The target is a bacterial protein containing a Phage-Barnase-EndoU-ColicinE5/D-RelE like nuclease 3 domain: MENKWIFETVDYKGTPVVLSRDTWHTKAGNDKEGTHPEIRDYLEDVKTTVEAPDLVSRSTRDERSCIFYKLRIGRGVFAGKHLVVVVKYVKETTGLKGYVSTMYISRNVYSKGVQLWPEKKIQTK

The starting design is a 69-residue minibinder: SEDERLYKMTENFAIENGGKLDVPKKKKMLRKKGFSEKEIEKLVIAYMFIVRQMRGEDDPEVAEELDNQ

The two are predicted to dock like this:
Amino acid sequence: MENKWIFETVDYKGTPVVLSRDTWHTKAGNDKEGTHPEIRDYLEDVKTTVEAPDLVSRSTRDERSCIFYKLRIGRGVFAGKHLVVVVKYVKETTGLKGYVSTMYISRNVYSKGVQLWPEKKIQTK
Amino acid sequence: SEDERLYKMTENFAIENGGKLDVPKKKKMLRKKGFSEKEIEKLVIAYMFIVRQMRGEDDPEVAEELDNQ
């Protein structure tokens, strides 16, 4: 039996984040409707998106989840498209830990929740 | 570019098929056009991507909901 984790890394704030073998297999591993087989060639990009995202917003569906974007990283037929990584954060006895819950290529950026990264500057006129 | 042409071709097929996923029909069309099995595998992945985008399933809220079913 190989390692339970496809990768273990830290996010842009230094919080541990993991991607489980089960999650990777479920999301990238088959051609069924509802899966994201386009992500198969982007595993390293998923890791990099967690480590150094272009944009992070809070999920409006789940307060524990953050949506990470890396912009315009698609290749070939996906040129100009973005990478989306959803990370769910859970308080554990060892501290806060992120779990990648889904990942896929997207043509759009749906930043609906609070933008966490880059930090926004508040301006008044 | 050739990638832009293939993307557009795939998008047009998805539109003509009513925005519905039909992988066997897509494969049959690609074989008729002379694509190799390796090319077909990649173009089917692009086709699935396009159909999902047409359904709005690239919205993280929608994607999260579907993943929890």

The binder's third helix lies against target P37, E38, F78 and I105. The following loop crosses target Y104 to Y110, and the fourth helix runs past target R61, I67 and T102 toward K27. Every pose and judgment of binding here is predicted by computation, and none is measured. Each variant makes its replacements in the working design, the best binder so far.

D3->G + R55->H is predicted to be damaging. In the first helix, glycine nearly loses the contact D3 makes with target G76 and V77. In the third, histidine gives up the salt bridge from R55 to target E33. Either loss could be responsible.

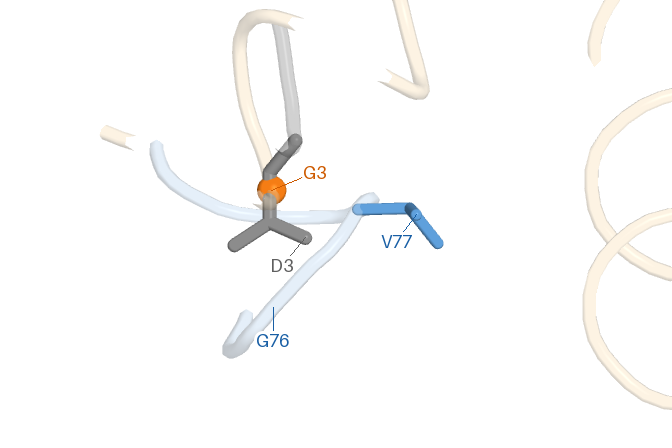
D3->G beside target G76 and V77, with the old side chain in gray, the new in orange and target residues in blue. Here and below, any dashes link polar atoms that lie close in one sampled model; the description keeps to bonds found in a majority of the models.

Y7->I + E61->W is predicted to be severely damaging. Binder Y7 rests against target K81, while E61 in the fourth helix hydrogen-bonds to target T60 and pairs with K112. Tryptophan cannot supply that negative charge, but the variant has no reliable pose from which to read new contacts.

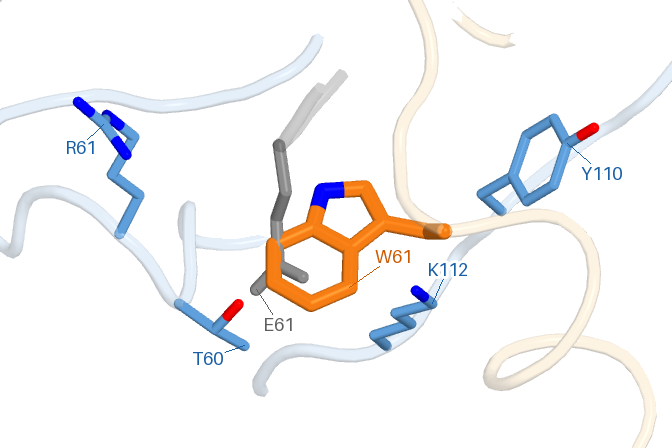
E61->W laid onto the earlier design's pose, near target T60, R61, Y110 and K112.

For P60->A, the predicted effect is damaging. At the start of the fourth helix, proline sits against target I67 and Y110, whereas alanine only grazes target R61. Binder D58 also loses a hydrogen bond to target S106. The ring probably both fills this spot and steadies the preceding loop.

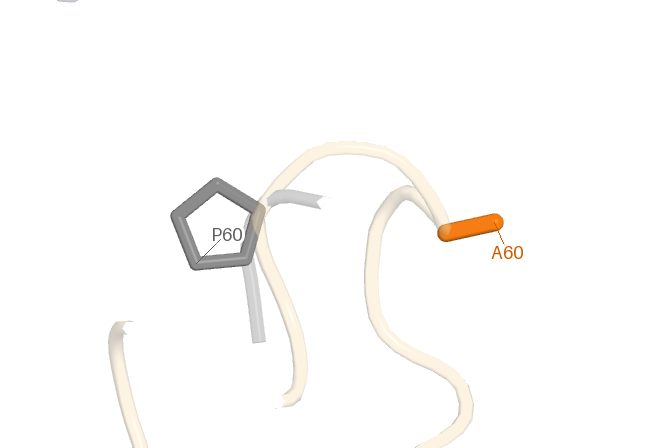
P60->A, with the old binder laid onto the new pose.

A63->V + E65->A is predicted to be advantageous and becomes the working design. Both fourth-helix positions keep their target partners, Y104 and R61 respectively, and binder D58 gains a backbone hydrogen bond to target S106 and a salt bridge to R107. Valine may cover the tyrosine ring better than alanine, though neither replacement is tested alone.

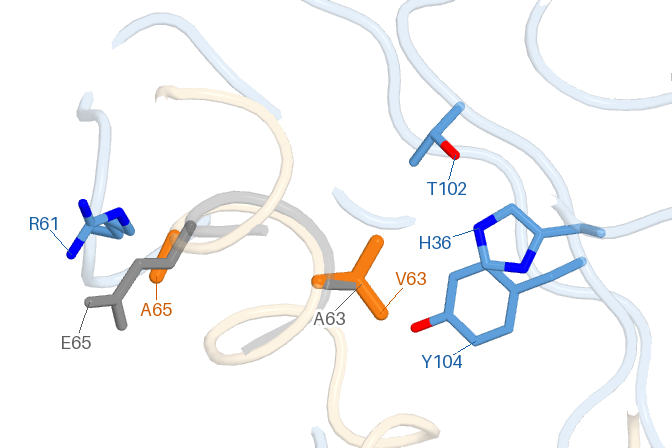
A63->V + E65->A with target H36, R61, T102 and Y104.

Prediction rates P60->Y + V63->Q as severely damaging. Tyrosine keeps target I67 and adds S59, V86 and T102, but leaves Y110. Glutamine reaches beyond target Y104 to hydrogen-bond with H36, while binder R52 stops packing against that histidine. The larger side chains may gain their contacts at the expense of the surrounding fit.

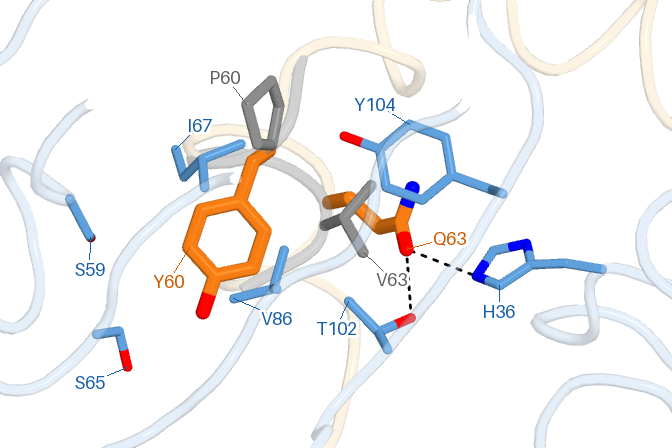
P60->Y + V63->Q among target H36, S59, I67, V86, T102 and Y104.

D59->V + D67->H is expected to be damaging. Valine in the loop still touches target Y110 but loses the salt bridge to K112. Histidine in the fourth helix trades the salt bridge with target K27 for hydrogen bonds to K27 and the G34 backbone. Two lysines lose acidic partners, a plausible cost, and binder D58 loses hydrogen bonds to target N108 and Y110.

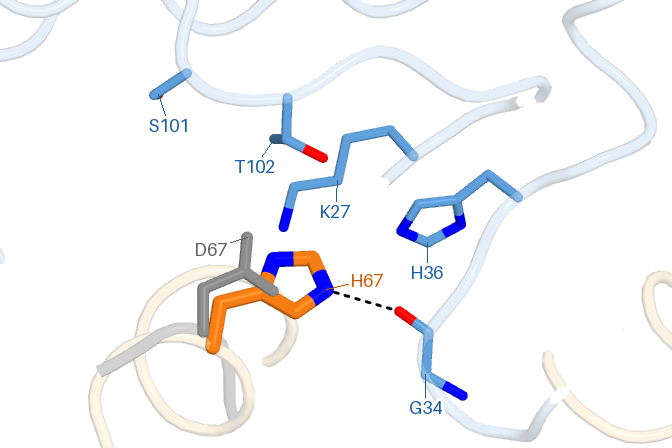
D67->H near target K27, G34, H36 and T102.

With R52->H + E64->W, the change is predicted to be damaging. From the third helix, R52 bonds to target H36, E38 and the I105 backbone, while the shorter histidine holds no lasting contact. Tryptophan stays against target R61 but lacks the hydrogen bond from E64 to target S59. Both replacements remove polar links, so the cause may be shared.

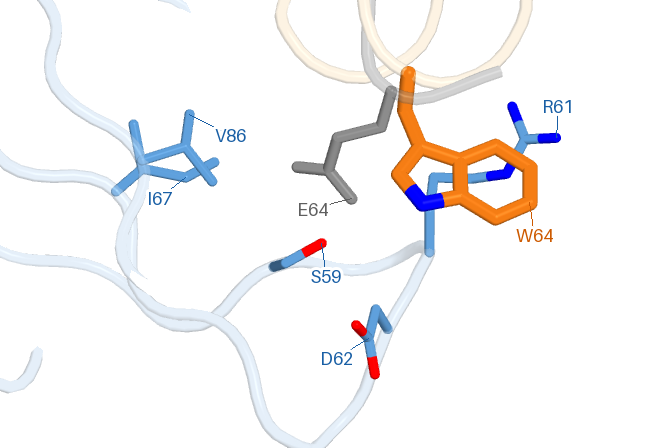
E64->W near target S59, R61, I67 and V86.

V63->W alone is predicted to be severely damaging. The indole keeps target Y104 and spreads onto G34 and H36, but binder F49, D58 and E64 lose interactions with target E38, R107 and R61 respectively. Bulk here appears to disturb the seating of both helices and the loop between them.

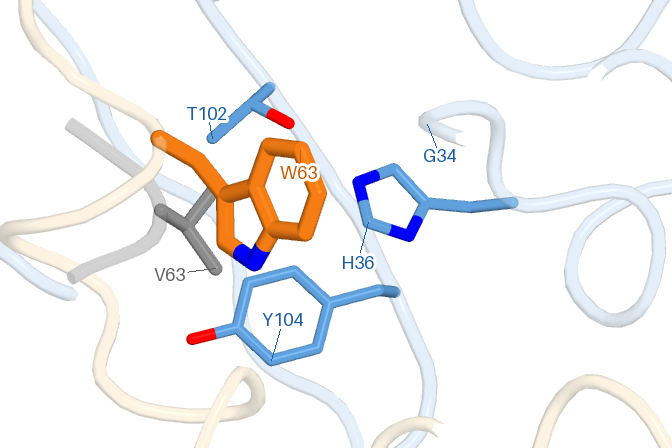
V63->W with target G34, H36, T102 and Y104.

D3->K + R55->Y also comes out as severely damaging in prediction. Lysine reverses the charge beside target G76 and V77, and tyrosine removes the charge that pairs with target E33. No dependable pose emerges, so the contacts cannot show which matters more.

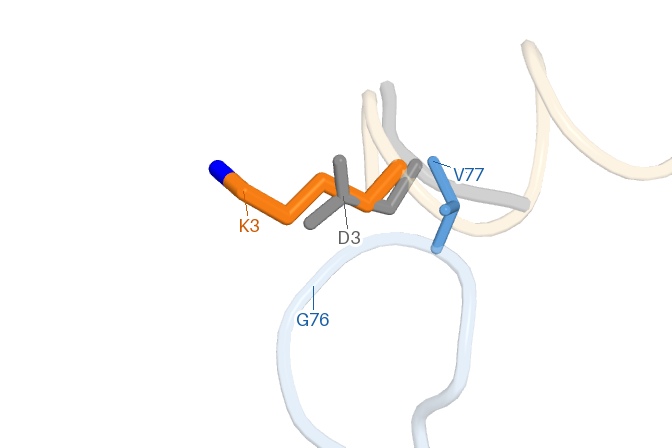
D3->K beside target G76 and V77.

D67->E is predicted to be tolerated, with no real change, and D67 stays in the working design. The longer acid preserves the salt bridge to target K27 and hydrogen-bonds to H36 and T102. Charge may count for more than reach here.

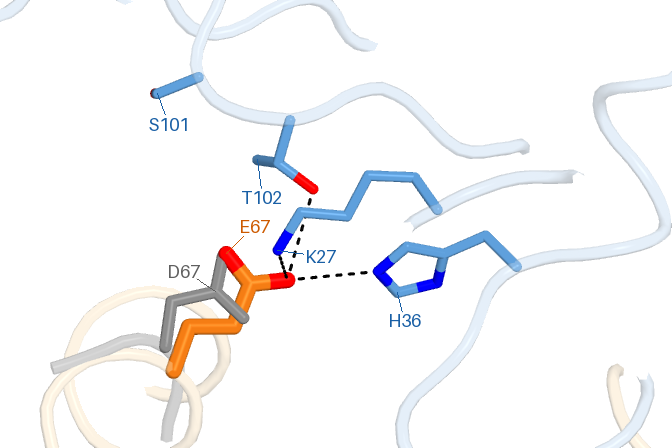
D67->E with target K27, H36, S101 and T102.

The computed effect of I45->K + R55->Q is severely damaging. In the third helix, I45 covers target P37 and E38. Lysine keeps those contacts but brings a positive charge close to target R40, where repulsion is likely. Glutamine meanwhile loses the salt bridge to target E33, so the lysine cannot take all the blame.

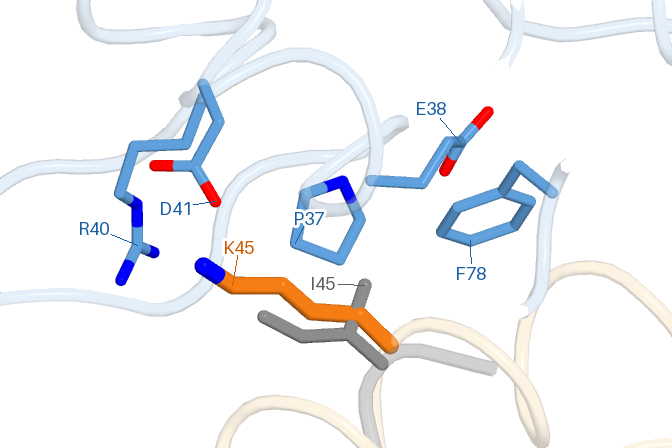
I45->K near target P37, E38, R40, D41 and F78.

E41->L is predicted to be tolerated but neutral, and is not kept. Both side chains only brush target R40 from the third helix, which suggests that little depends on this position.

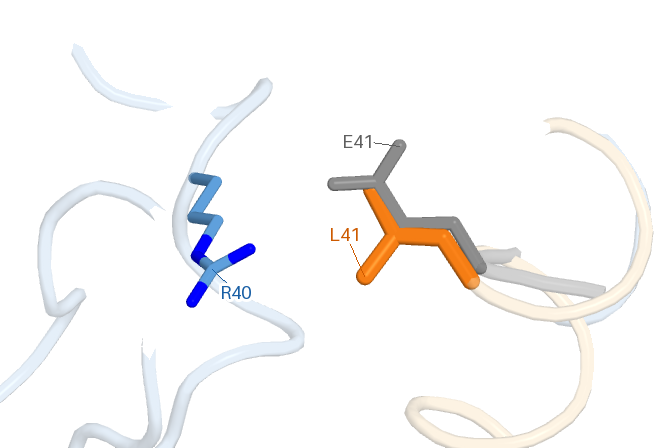
E41->L beside target R40.

F49->V + V63->Y is modelled as damaging. Binder F49 spans target E38, F78, K81 and I105, and the smaller valine reaches only the first two. Tyrosine at binder position 63 keeps target Y104 and extends to H36, as glutamine and tryptophan do. The pair plausibly leaves one site underfilled and crowds the other.

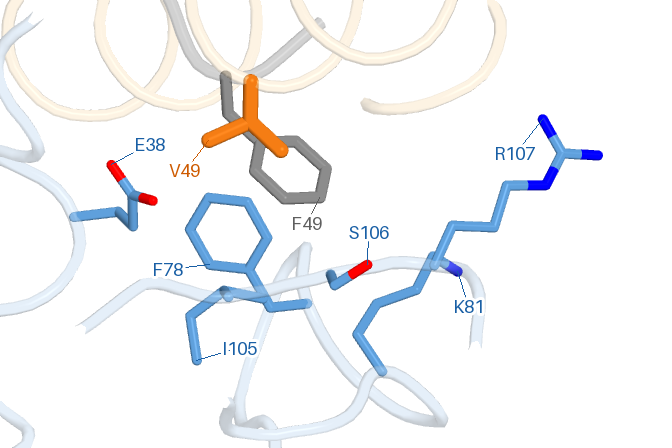
F49->V among target E38, F78, K81 and I105.

R52->Y + A65->Y is predicted to be severely damaging. Tyrosine at 52 still leans on target H36 but makes none of the arginine's hydrogen bonds or its salt bridge. Binder position 65 touches target R61 either way. The contacts point to the loss of R52, although the pairing leaves that unproven.

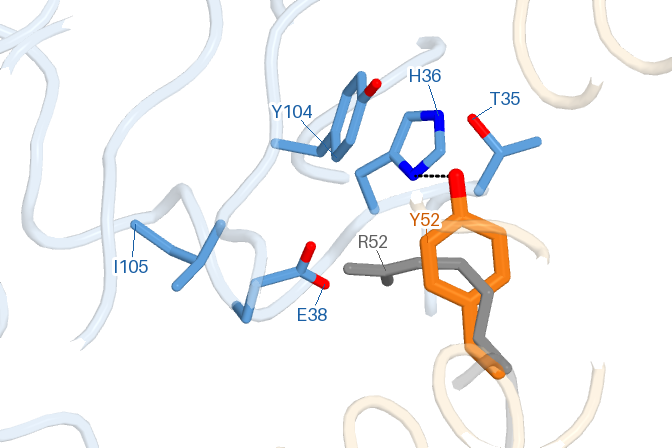
R52->Y with target T35, H36, E38, Y104 and I105.

Prediction finds A46->L + F49->W advantageous, and both third-helix replacements enter the working design. Leucine settles against target V77 and F78, which alanine scarcely reaches. Tryptophan keeps the phenylalanine's partners, adds target S106 and R107, and hydrogen-bonds to the I105 backbone. Fuller cover of this largely hydrophobic patch seems to outweigh the contacts binder M48 loses with target D31 and P37, though the credit cannot be divided.

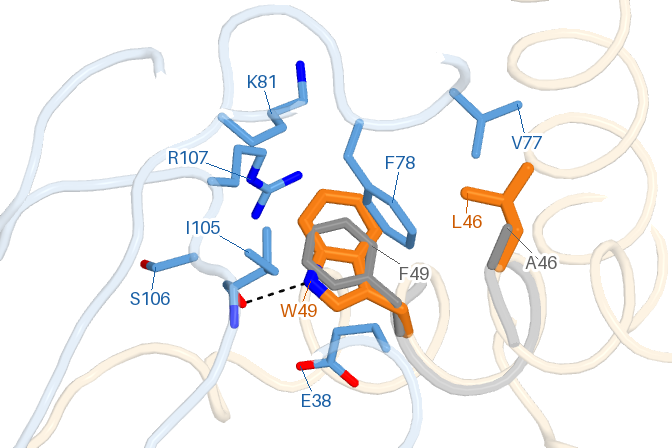
A46->L + F49->W against target V77, F78, K81, I105, S106 and R107.

D58->L + P60->F is predicted to be damaging. Through its backbone and side chain, binder D58 hydrogen-bonds to target Y104, S106, N108 and Y110, and leucine retains none of this. Phenylalanine leaves the proline's place on target I67 and Y110 for R61. The pose shifts and both salt bridges to target K112 disappear, suggesting that this segment helps position the binder.

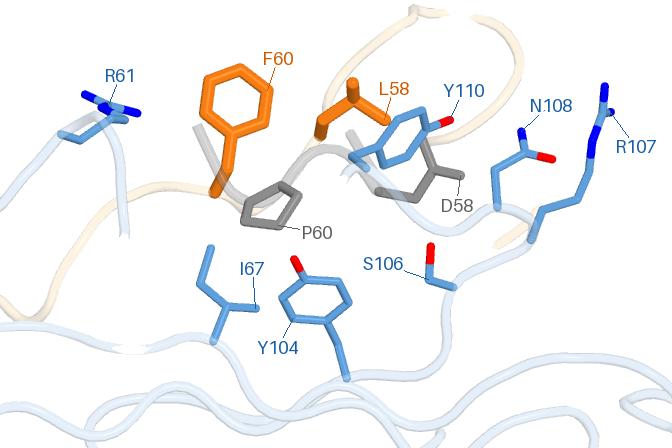
D58->L + P60->F near target R61, I67, Y104, S106, N108 and Y110.

M54->I is expected to be tolerated, making little difference, and the working design keeps methionine. Either residue makes only glancing contact with target R107 from the third helix.

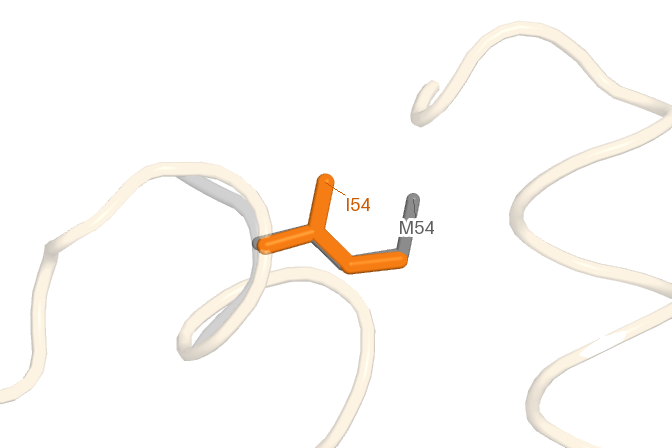
M54->I, with no target residue close enough to be drawn.

Q53->R is predicted to be advantageous and is carried forward. This third-helix position stays against target R107 but exchanges its hydrogen bonds with that residue for one to the target I105 backbone. Binder D58 gains packing with target R107, and binder E61 with target T60. Against that, the salt bridges from binder R52 to target E38 and from binder E61 to target K112 are lost, so the contacts explain the gain only in part.

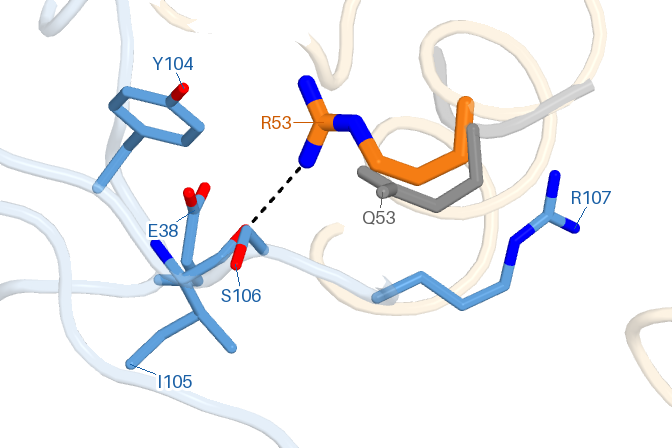
Q53->R with target E38, Y104, I105, S106 and R107.

The best design overall carries A46->L + F49->W + Q53->R + A63->V + E65->A. It has a confidently modelled interface and is predicted to be far better than the start: SEDERLYKMTENFAIENGGKLDVPKKKKMLRKKGFSEKEIEKLVILYMWIVRRMRGEDDPEVVEALDNQ

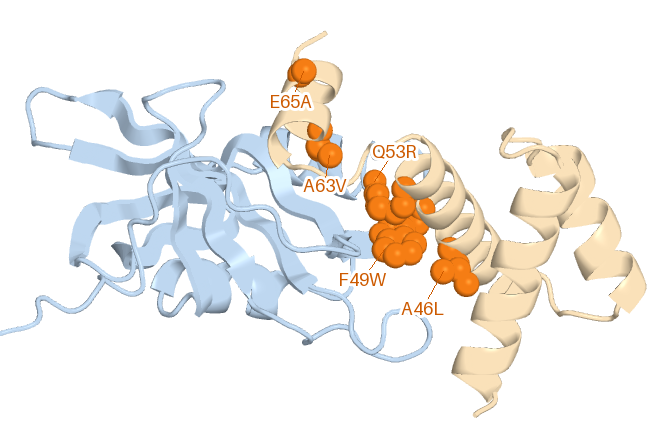
The final complex, with the target in pale blue, the binder in pale orange and side chains that differ from the start as orange spheres.

On the binder's third helix, the predictions favor substantial hydrophobic side chains: I45 on target P37, L46 on target V77 and F78, and W49 across target F78, K81 and I105. Beside them, they favor arginines at 52 and 53, long enough to hydrogen-bond to the target backbone at T35 and I105. In the loop and fourth helix, they favor D58 for its hydrogen bonds, P60 against target I67 and Y110, and a compact V63 on target Y104. Acids at binder positions 59 and 67 suit target K112 and K27, with either aspartate or glutamate serving at 67.

The predictions argue most directly against bulk at binder position 63 and against replacing P60. On the weaker evidence of paired replacements, they also discourage placing a positive charge near target R40, shrinking binder position 49, or giving up binder R52, R55 or D58, although R55 has no steady contact in the final complex.